The target is glutaredoxin from Eubacteriales: MEIILFEYPGCPYCRQAERIIKQLKEEHPEYQNIEITVIDEVEHPEIADQYQYYYTPCFFKDRTKLYEADPSWSEGEVKEKLNRMFQELAK

The starting binder is a nanobody, numbered sequentially along its chain: QVQLVESGGGLVQPGGSLRLSCAASGFISRNDVMSWVRQAPGEGFEWVSSILGAGDTDDGDSAKGRFTTSRDDAKNTLYLQMSNLQPEDTGVYYCATEPYGYRDGGIDSWGQGTQVTVSS

Predicted complex (target, then binder):
């Protein structure tokens, strides 16, 4: 199973999300098999331009957006939303 | 336009503490990320820490366990409380802002920096 993550170098919300994903995979062995392909949107604009999103990090499965960052979310809310995403992907 | 002014740097002995401040003039959105970045003599820039829109902090490896970042929205001021300082922490410390996670974002504004020197 392949999931695409769009980010840019130094993105603070991307660092937050990646740290949380590490935590979630440690807490949930069933998430370990979920592979995430990271695309640097600056290095690969030709790929990023094929997708419709405005904020990073942004996760897609195929062409379906699963998650897009929102600055109003606390770290706990981010973890809850990412956990829901992983739960669906693990089914 | 936002202007950022860092202060609180100085000379300290190893093991010492400093509190850096970054005063912002002009409007900073609560959603904007504020960060501390440092540059040691002859080195590139190193990310130290960030405080995100909801107030959560994220620390670089050099800051974990020793530095605390906080923000006083009423005073438009970012703080870095540094403890157990070592010679490798010597450098110029910059305050920076960047827009919340917009695509193709990045640091938008920088301060002039404040010098921290850790030496016996």
């Amino acid at each position: 199973m392949e999931i695409i993550l769009f980010e840019y170098p130094g993105c603070p919300y991307c660092r937050q999300a990646e740290r949380i994903i590490k935590q979630l995979k440690e807490e949930h062995p069933e998430y370990q098999n979920i592979e995430i392909t990271v695309i640097d949107e600056v290095e690969h604009p030709e790929i990023a331009d094929q997708y419709q999103y405005y904020y990073t990090p942004c996760f897609f499965k195929d062409r379906t957006k699963l998650y897009e960052a929102d600055p109003s979310w606390s770290e706990g809310e981010v973890k809850e939303k990412l956990n829901r995403m992983f739960q669906e992907l693990a089914k | 336009q936002v202007q950022l002014v860092e202060s609180g740097g100085g000379l300290v002995q190893p093991g010492g503490s400093l509190r850096l401040s970054c005063a912002a003039s002009g409007f900073i959105s609560r959603n904007d990320v504020m960060s501390w970045v440092r540059q040691a003599p002859g080195e590139g820039f190193e990310w130290v820490s960030s405080i995100l829109g909801a107030g959560d902090t994220d620390d670089g490896d050099s800051a974990k366990g020793r530095f605390t970042t906080s923000r006083d929205d009423a005073k438009n001021t970012l703080y870095l409380q540094m403890s157990n300082l070592q010679p490798e922490d010597t450098g110029v410390y910059y305050c920076a802002t960047e827009p919340y996670g917009y695509r193709d974002g990045g640091i938008d504004s920088w301060g002039q920096g404040t010098q921290v020197t850790v030496s016996s």

Every structure and every effect reported here comes from a computed prediction of the interface, not from measurement.

The first mutant changes binder glycine 53 to alanine in CDR2, where the glycine backbone hydrogen bonds to target Tyr13. In this variant, the binder's predicted hold on the target is stronger. Ala53 keeps the bond and rests against target Pro71, probably filling a small gap, while binder Tyr100 gains a hydrogen bond to the target's Thr56 backbone. This mutant becomes the working design.

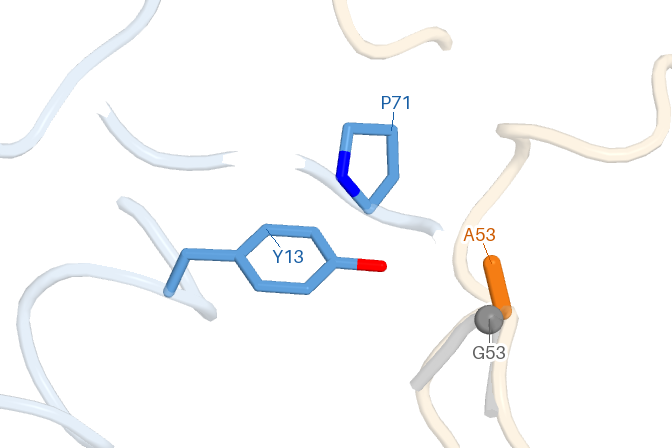
Glycine 53 (gray) to alanine (orange), with target Tyr13 and Pro71 in blue. The close-ups each come from a single predicted structure, whose polar contacts are dashed; a bond that most other predictions lack is treated as absent in the text.

Aspartate 58 to glutamate lengthens a CDR2 side chain that forms a salt bridge with target Arg19. Predicted affinity turns out about the same. Glu58 keeps the bridge and touches target Gln16 but lies near the like charge of target Glu75, so gain and cost may cancel. Asp58 stays.

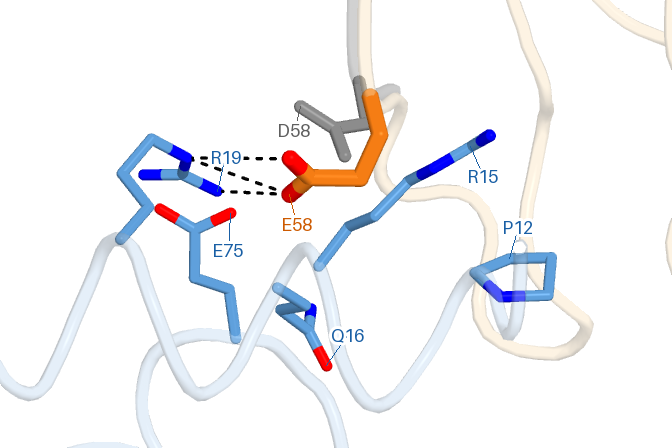
Aspartate 58 to glutamate, with target Gln16, Arg19 and Glu75.

Aspartate 58 to phenylalanine comes with tyrosine 102 to phenylalanine in CDR3. The aspartate pairs with target Arg19, and the tyrosine lies against target Tyr53 and Tyr54. Relative to the working design, the pair makes the modelled interaction far weaker. No reliable bound arrangement emerges. Losing the salt bridge is a plausible cause, but the effects cannot be separated, and both substitutions are dropped.

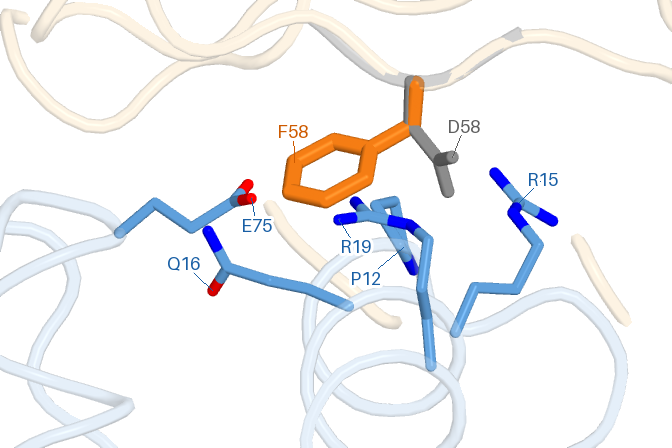
Aspartate 58 to phenylalanine, laid onto the earlier design's pose, with target Arg15, Gln16 and Arg19.

The next mutant combines aspartate 56 to leucine in CDR2 with glycine 105 to phenylalanine in CDR3. Asp56 touches target Glu75 and hydrogen bonds to its backbone despite their like charges, while Gly105 grazes target Tyr8. The binder's predicted hold is far weaker, and its placement becomes uncertain. Either the lost hydrogen bond or added bulk in CDR3 could be responsible.

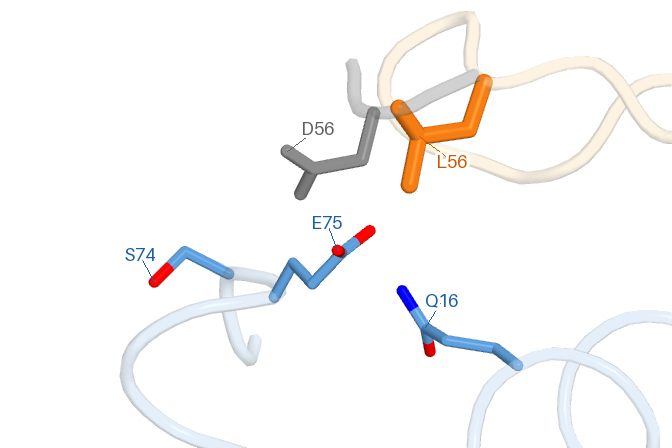
Aspartate 56 to leucine, with target Gln16, Ser74 and Glu75.

Alanine 54 to glycine is paired with aspartate 58 to glutamate, both in CDR2. Ala54 skims target residues Pro71 through Ser74, and Asp58 bridges to target Arg19. Computed affinity turns out far lower, with no dependable pose. Since Glu58 alone changes little, suspicion falls on Gly54, which may loosen the loop, or on the combination.

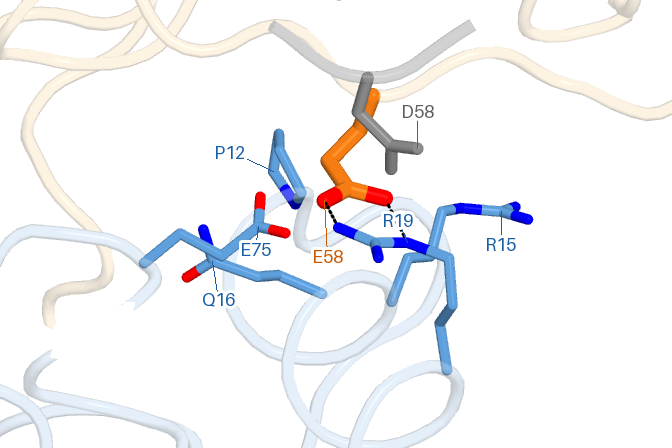
Aspartate 58 to glutamate, with target Arg15, Arg19 and Glu75.

Asparagine 31 to valine alters a CDR1 residue resting on target Pro71. Compared with the working design, it makes the predicted interaction weaker. Valine touches the same proline, so the contacts do not explain the loss.

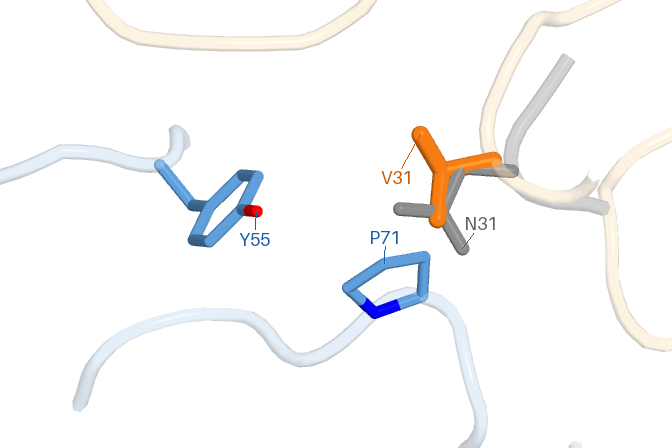
Asparagine 31 to valine, with target Tyr55 and Pro71.

Aspartate 56 to tyrosine accompanies tyrosine 100 to arginine in CDR3. Asp56 bonds to the target's Glu75 backbone, while Tyr100 lies against target Tyr13, Tyr55 and Pro71 and bonds to the Thr56 backbone. In this mutant, the expected hold is far weaker. The binder cannot be placed with confidence, and neither substitution can be singled out.

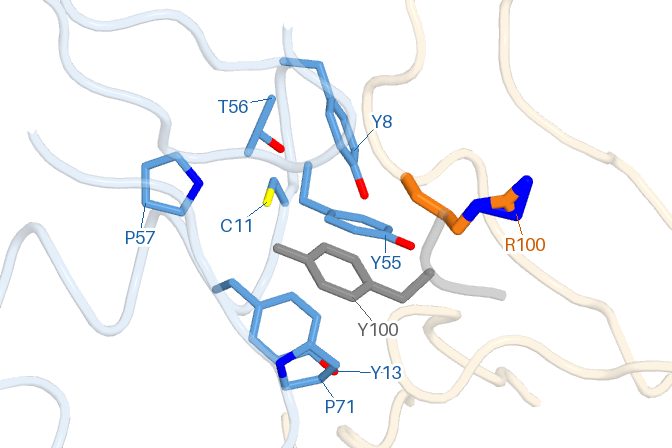
Tyrosine 100 to arginine, with target Tyr13, Tyr55, Thr56 and Pro71.

Tyrosine 102 to arginine replaces the CDR3 ring that meets target Tyr53 and Tyr54. Predicted affinity comes out essentially unchanged. Arg102 leans on target Tyr55, binder Gly101 gains hydrogen bonds to target Thr56, and binder Arg103 pairs backbones with target Tyr54. Binder Tyr100 loses its bond to Thr56, perhaps offsetting these gains. The working design keeps Tyr102.

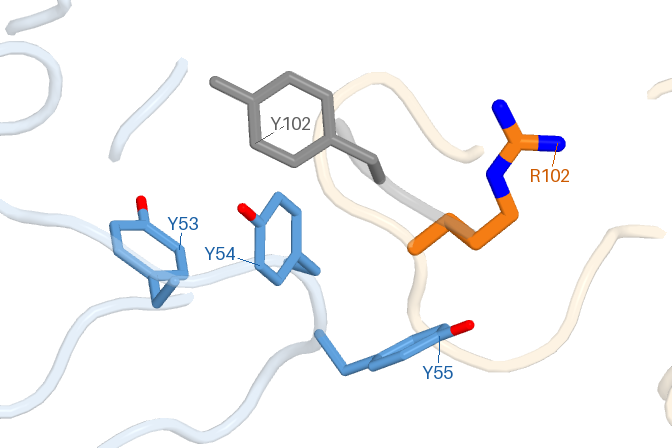
Tyrosine 102 to arginine, with target Tyr53, Tyr54 and Tyr55.

Leucine 52 to tryptophan enlarges a CDR2 residue seated against Pro12, Tyr13 and Gln16 on a target helix. Relative to the working design, it makes the modelled interaction far weaker. No trustworthy pose results, possibly because the indole is too large for the space leucine occupies.

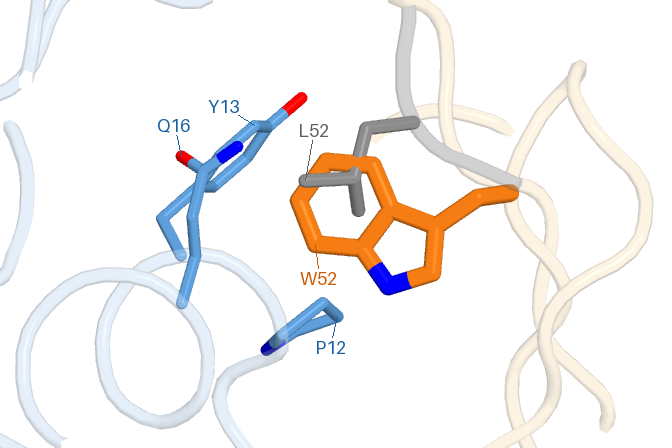
Leucine 52 to tryptophan, with target Pro12, Tyr13 and Gln16.

Tyrosine 100 to glycine removes the CDR3 side chain that contacts target Tyr13, Tyr55 and Pro71 and the Thr56 backbone. In this variant, the binder's predicted hold is stronger. Gly100 only brushes the target, but the backbone of binder Gly101 now hydrogen bonds to target Thr56, and binder Tyr102 settles on target Tyr55. Removing the ring seems to let the main chain lie closer. Gly100 joins Ala53 in the working design.

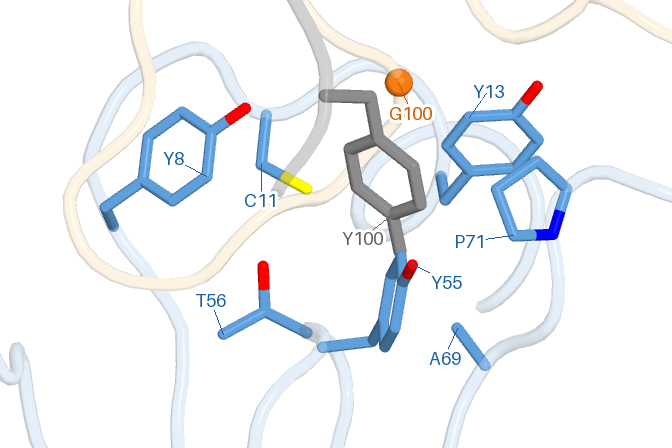
Tyrosine 100 to glycine, with target Tyr13, Tyr55, Thr56 and Pro71.

Glycine 101 to arginine adds a side chain where the CDR3 backbone bonds to target Thr56. Computed affinity turns out far lower. Arg101 reaches target Tyr55 and Pro71, and binder Leu52 gains contact with target Pro12, but the Thr56 bonds disappear. That close approach probably depends on glycine's small size.

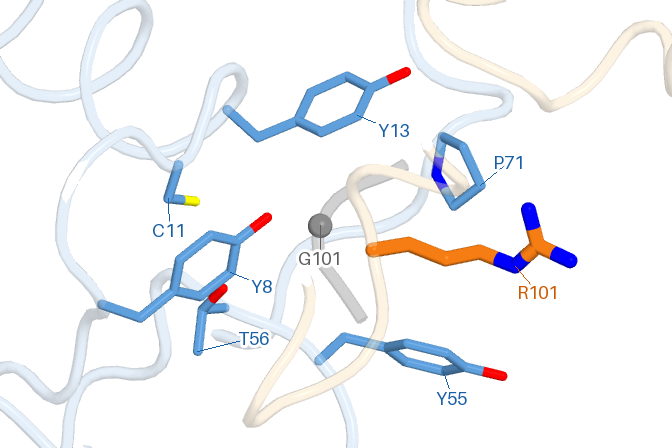
Glycine 101 to arginine, with target Tyr55, Thr56 and Pro71.

Glycine 100 to phenylalanine is combined with tyrosine 102 to leucine. Gly100 lightly touches target Tyr13, Tyr55 and Pro71, and binder Tyr102 rests on that same Tyr55. Against the working design, the pair makes the predicted interaction far weaker. Phe100 spreads over those target residues plus Ala69 and Asp70, Leu102 keeps the Tyr55 contact, and binder Arg103 loses a salt bridge to target Glu41. A ring at 100 may again hinder the loop, though the leucine could also contribute.

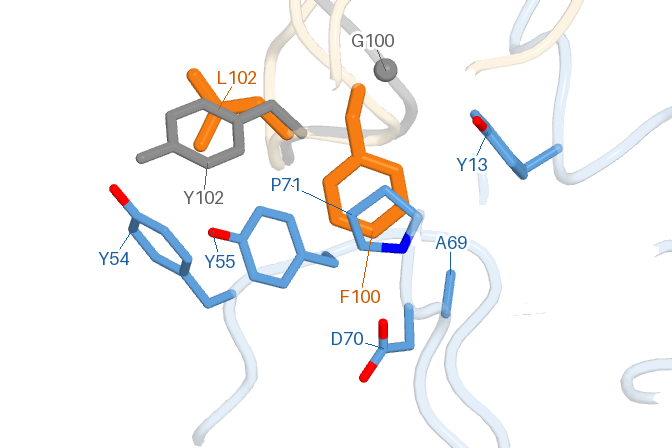
Glycine 100 to phenylalanine and tyrosine 102 to leucine, with target Tyr13, Tyr55 and Pro71.

Glycine 106 to phenylalanine changes a CDR3 residue that just reaches target Tyr8. The modelled hold of this mutant is weaker. Phe106 finds no consistent partner on the target, so it may disturb the loop while adding nothing.

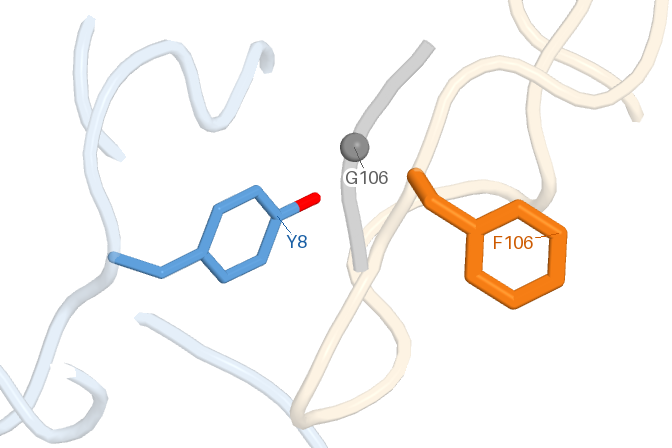
Glycine 106 to phenylalanine, with target Tyr8.

Glutamate 98 to isoleucine replaces a CDR3 residue that hydrogen bonds to target Tyr8 and touches target Pro12. Predicted affinity turns out far lower. Ile98 retains the proline contact, and binder Asp58 gains a salt bridge to target Arg15, but the Tyr8 bond is gone. That polar link is the likely missing piece.

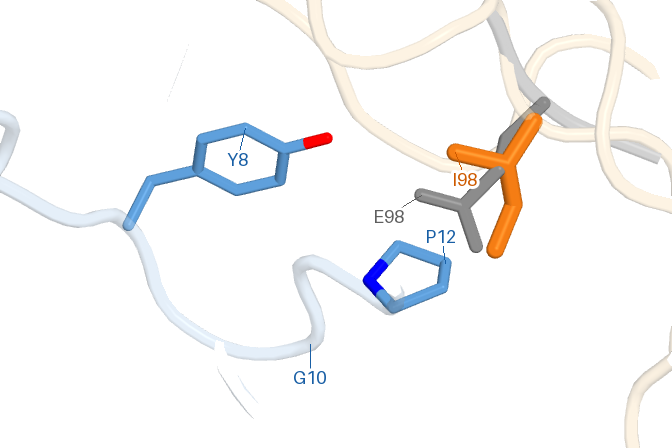
Glutamate 98 to isoleucine, with target Tyr8, Gly10 and Pro12.

Alanine 54 to phenylalanine puts a ring where CDR2 skims the target loop from Pro71 to Ser74. Relative to the working design, it makes the computed interaction far weaker. Phe54 lies on target Ser72, Trp73 and Ser74, while binder Ala53 loses both target Tyr13 and Pro71. The ring appears to lever its neighbour away.

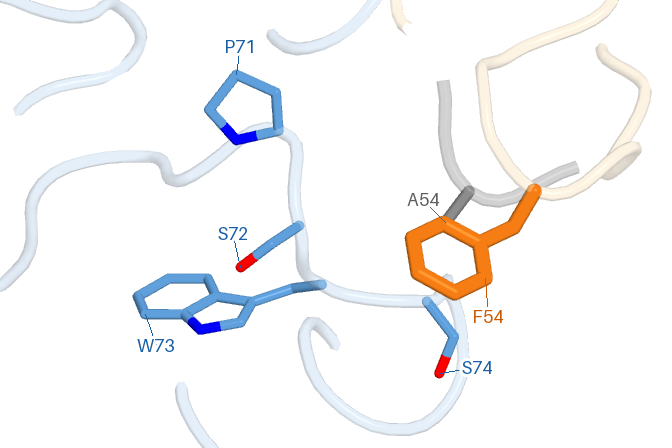
Alanine 54 to phenylalanine, with target Pro71, Ser72, Trp73 and Ser74.

Tyrosine 102 to arginine is now paired with aspartate 104 to glycine, also in CDR3. Tyr102 rests on target Tyr55, and Asp104 bonds through its backbone to target Glu41, bringing the two acids close. In this mutant, the predicted hold is stronger. Both contacts persist, although binder Arg103 loses its salt bridge to Glu41. Relief of charge repulsion is a plausible reason, but Arg102 has been tried alone only with Tyr100 present, so the credit stays with the pair. Both enter the working design.

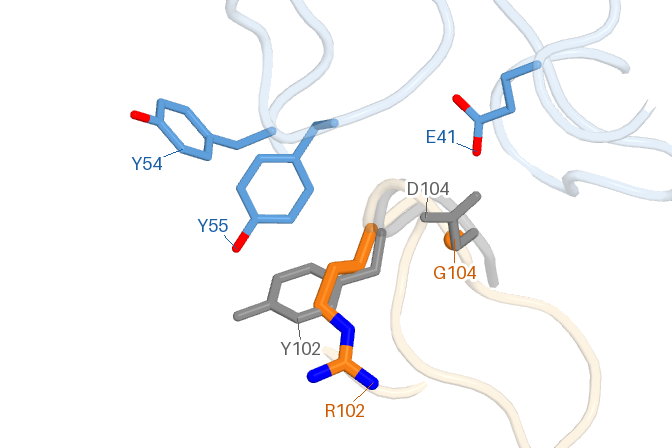
Tyrosine 102 to arginine and aspartate 104 to glycine, with target Glu41, Tyr54 and Tyr55.

Aspartate 56 to leucine comes with glycine 104 to asparagine. Asp56 bonds to the target's Glu75 backbone, and the Gly104 backbone to target Glu41. Expected affinity turns out far lower, and no reliable pose is found. Every mutant lacking Asp56 fares this way, suggesting that it matters, though each carries a second substitution.

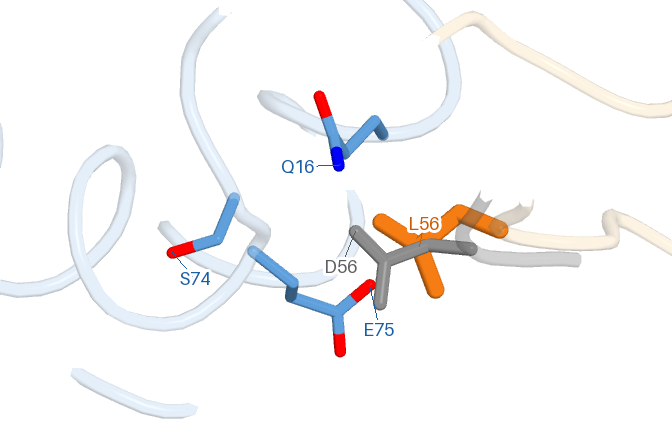
Aspartate 56 to leucine, with target Gln16, Ser74 and Glu75.

Arginine 103 to phenylalanine changes a CDR3 residue that forms a salt bridge with target Asp49, lies against target Ala48, Tyr53 and Tyr54, and bonds to the Ala48 and Tyr54 backbones. Relative to the working design, it makes the predicted interaction weaker. Phe103 keeps the tyrosine contacts and touches target Glu41, and binder Gly101 gains a bond to target Tyr8. These apparently do not replace the links to Asp49 and Ala48, and Arg103 stays.

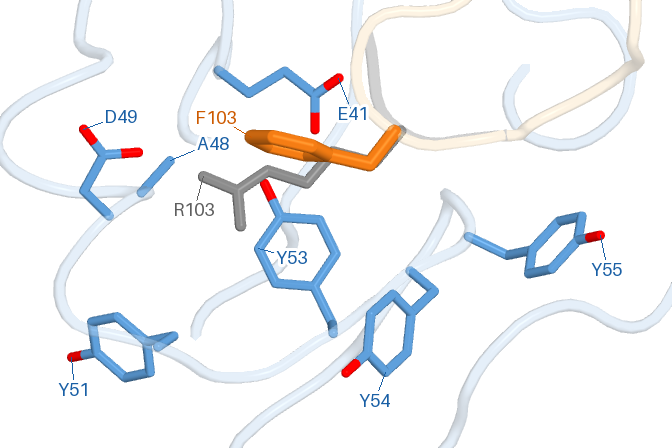
Arginine 103 to phenylalanine, with target Glu41, Ala48, Asp49, Tyr53 and Tyr54.

The best design overall carries glycine 53 to alanine, tyrosine 100 to glycine, tyrosine 102 to arginine and aspartate 104 to glycine. Its interface is confidently modelled, and it is predicted to bind far better than the starting nanobody.

Its sequence is: QVQLVESGGGLVQPGGSLRLSCAASGFISRNDVMSWVRQAPGEGFEWVSSILAAGDTDDGDSAKGRFTTSRDDAKNTLYLQMSNLQPEDTGVYYCATEPGGRRGGGIDSWGQGTQVTVSS

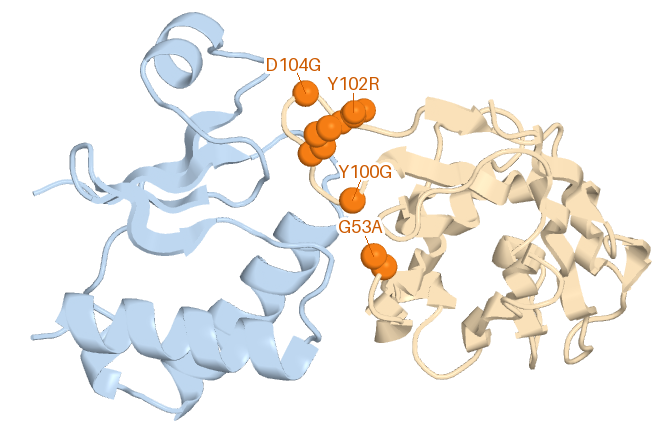
The final complex, with the target pale blue, the binder pale orange and the side chains that differ from the start as orange spheres.

Against this target, the predictions favor a CDR3 whose backbone can lie close to the surface. Glycines at binder positions 100 and 101 appear to allow hydrogen bonds to target Thr56, and Gly104, together with Arg102 on target Tyr55, is preferred to a loop that sets an acid beside target Glu41. The loop's polar anchors are best kept: Glu98 for target Tyr8, and Arg103 for target Asp49 and Ala48.

Elsewhere, they favor modest nonpolar side chains in CDR2, with Leu52 against the target helix and Ala53 and Ala54 near target Pro71, and asparagine over valine at binder position 31. An acid at 58 facing target Arg19 and Asp56 at the target's Glu75 backbone also seem worth keeping, although their removal is seen only in double mutants. The main thing to avoid is aromatic bulk at binder positions 52, 54, 100 and 106, along with any new packing that costs an existing hydrogen bond.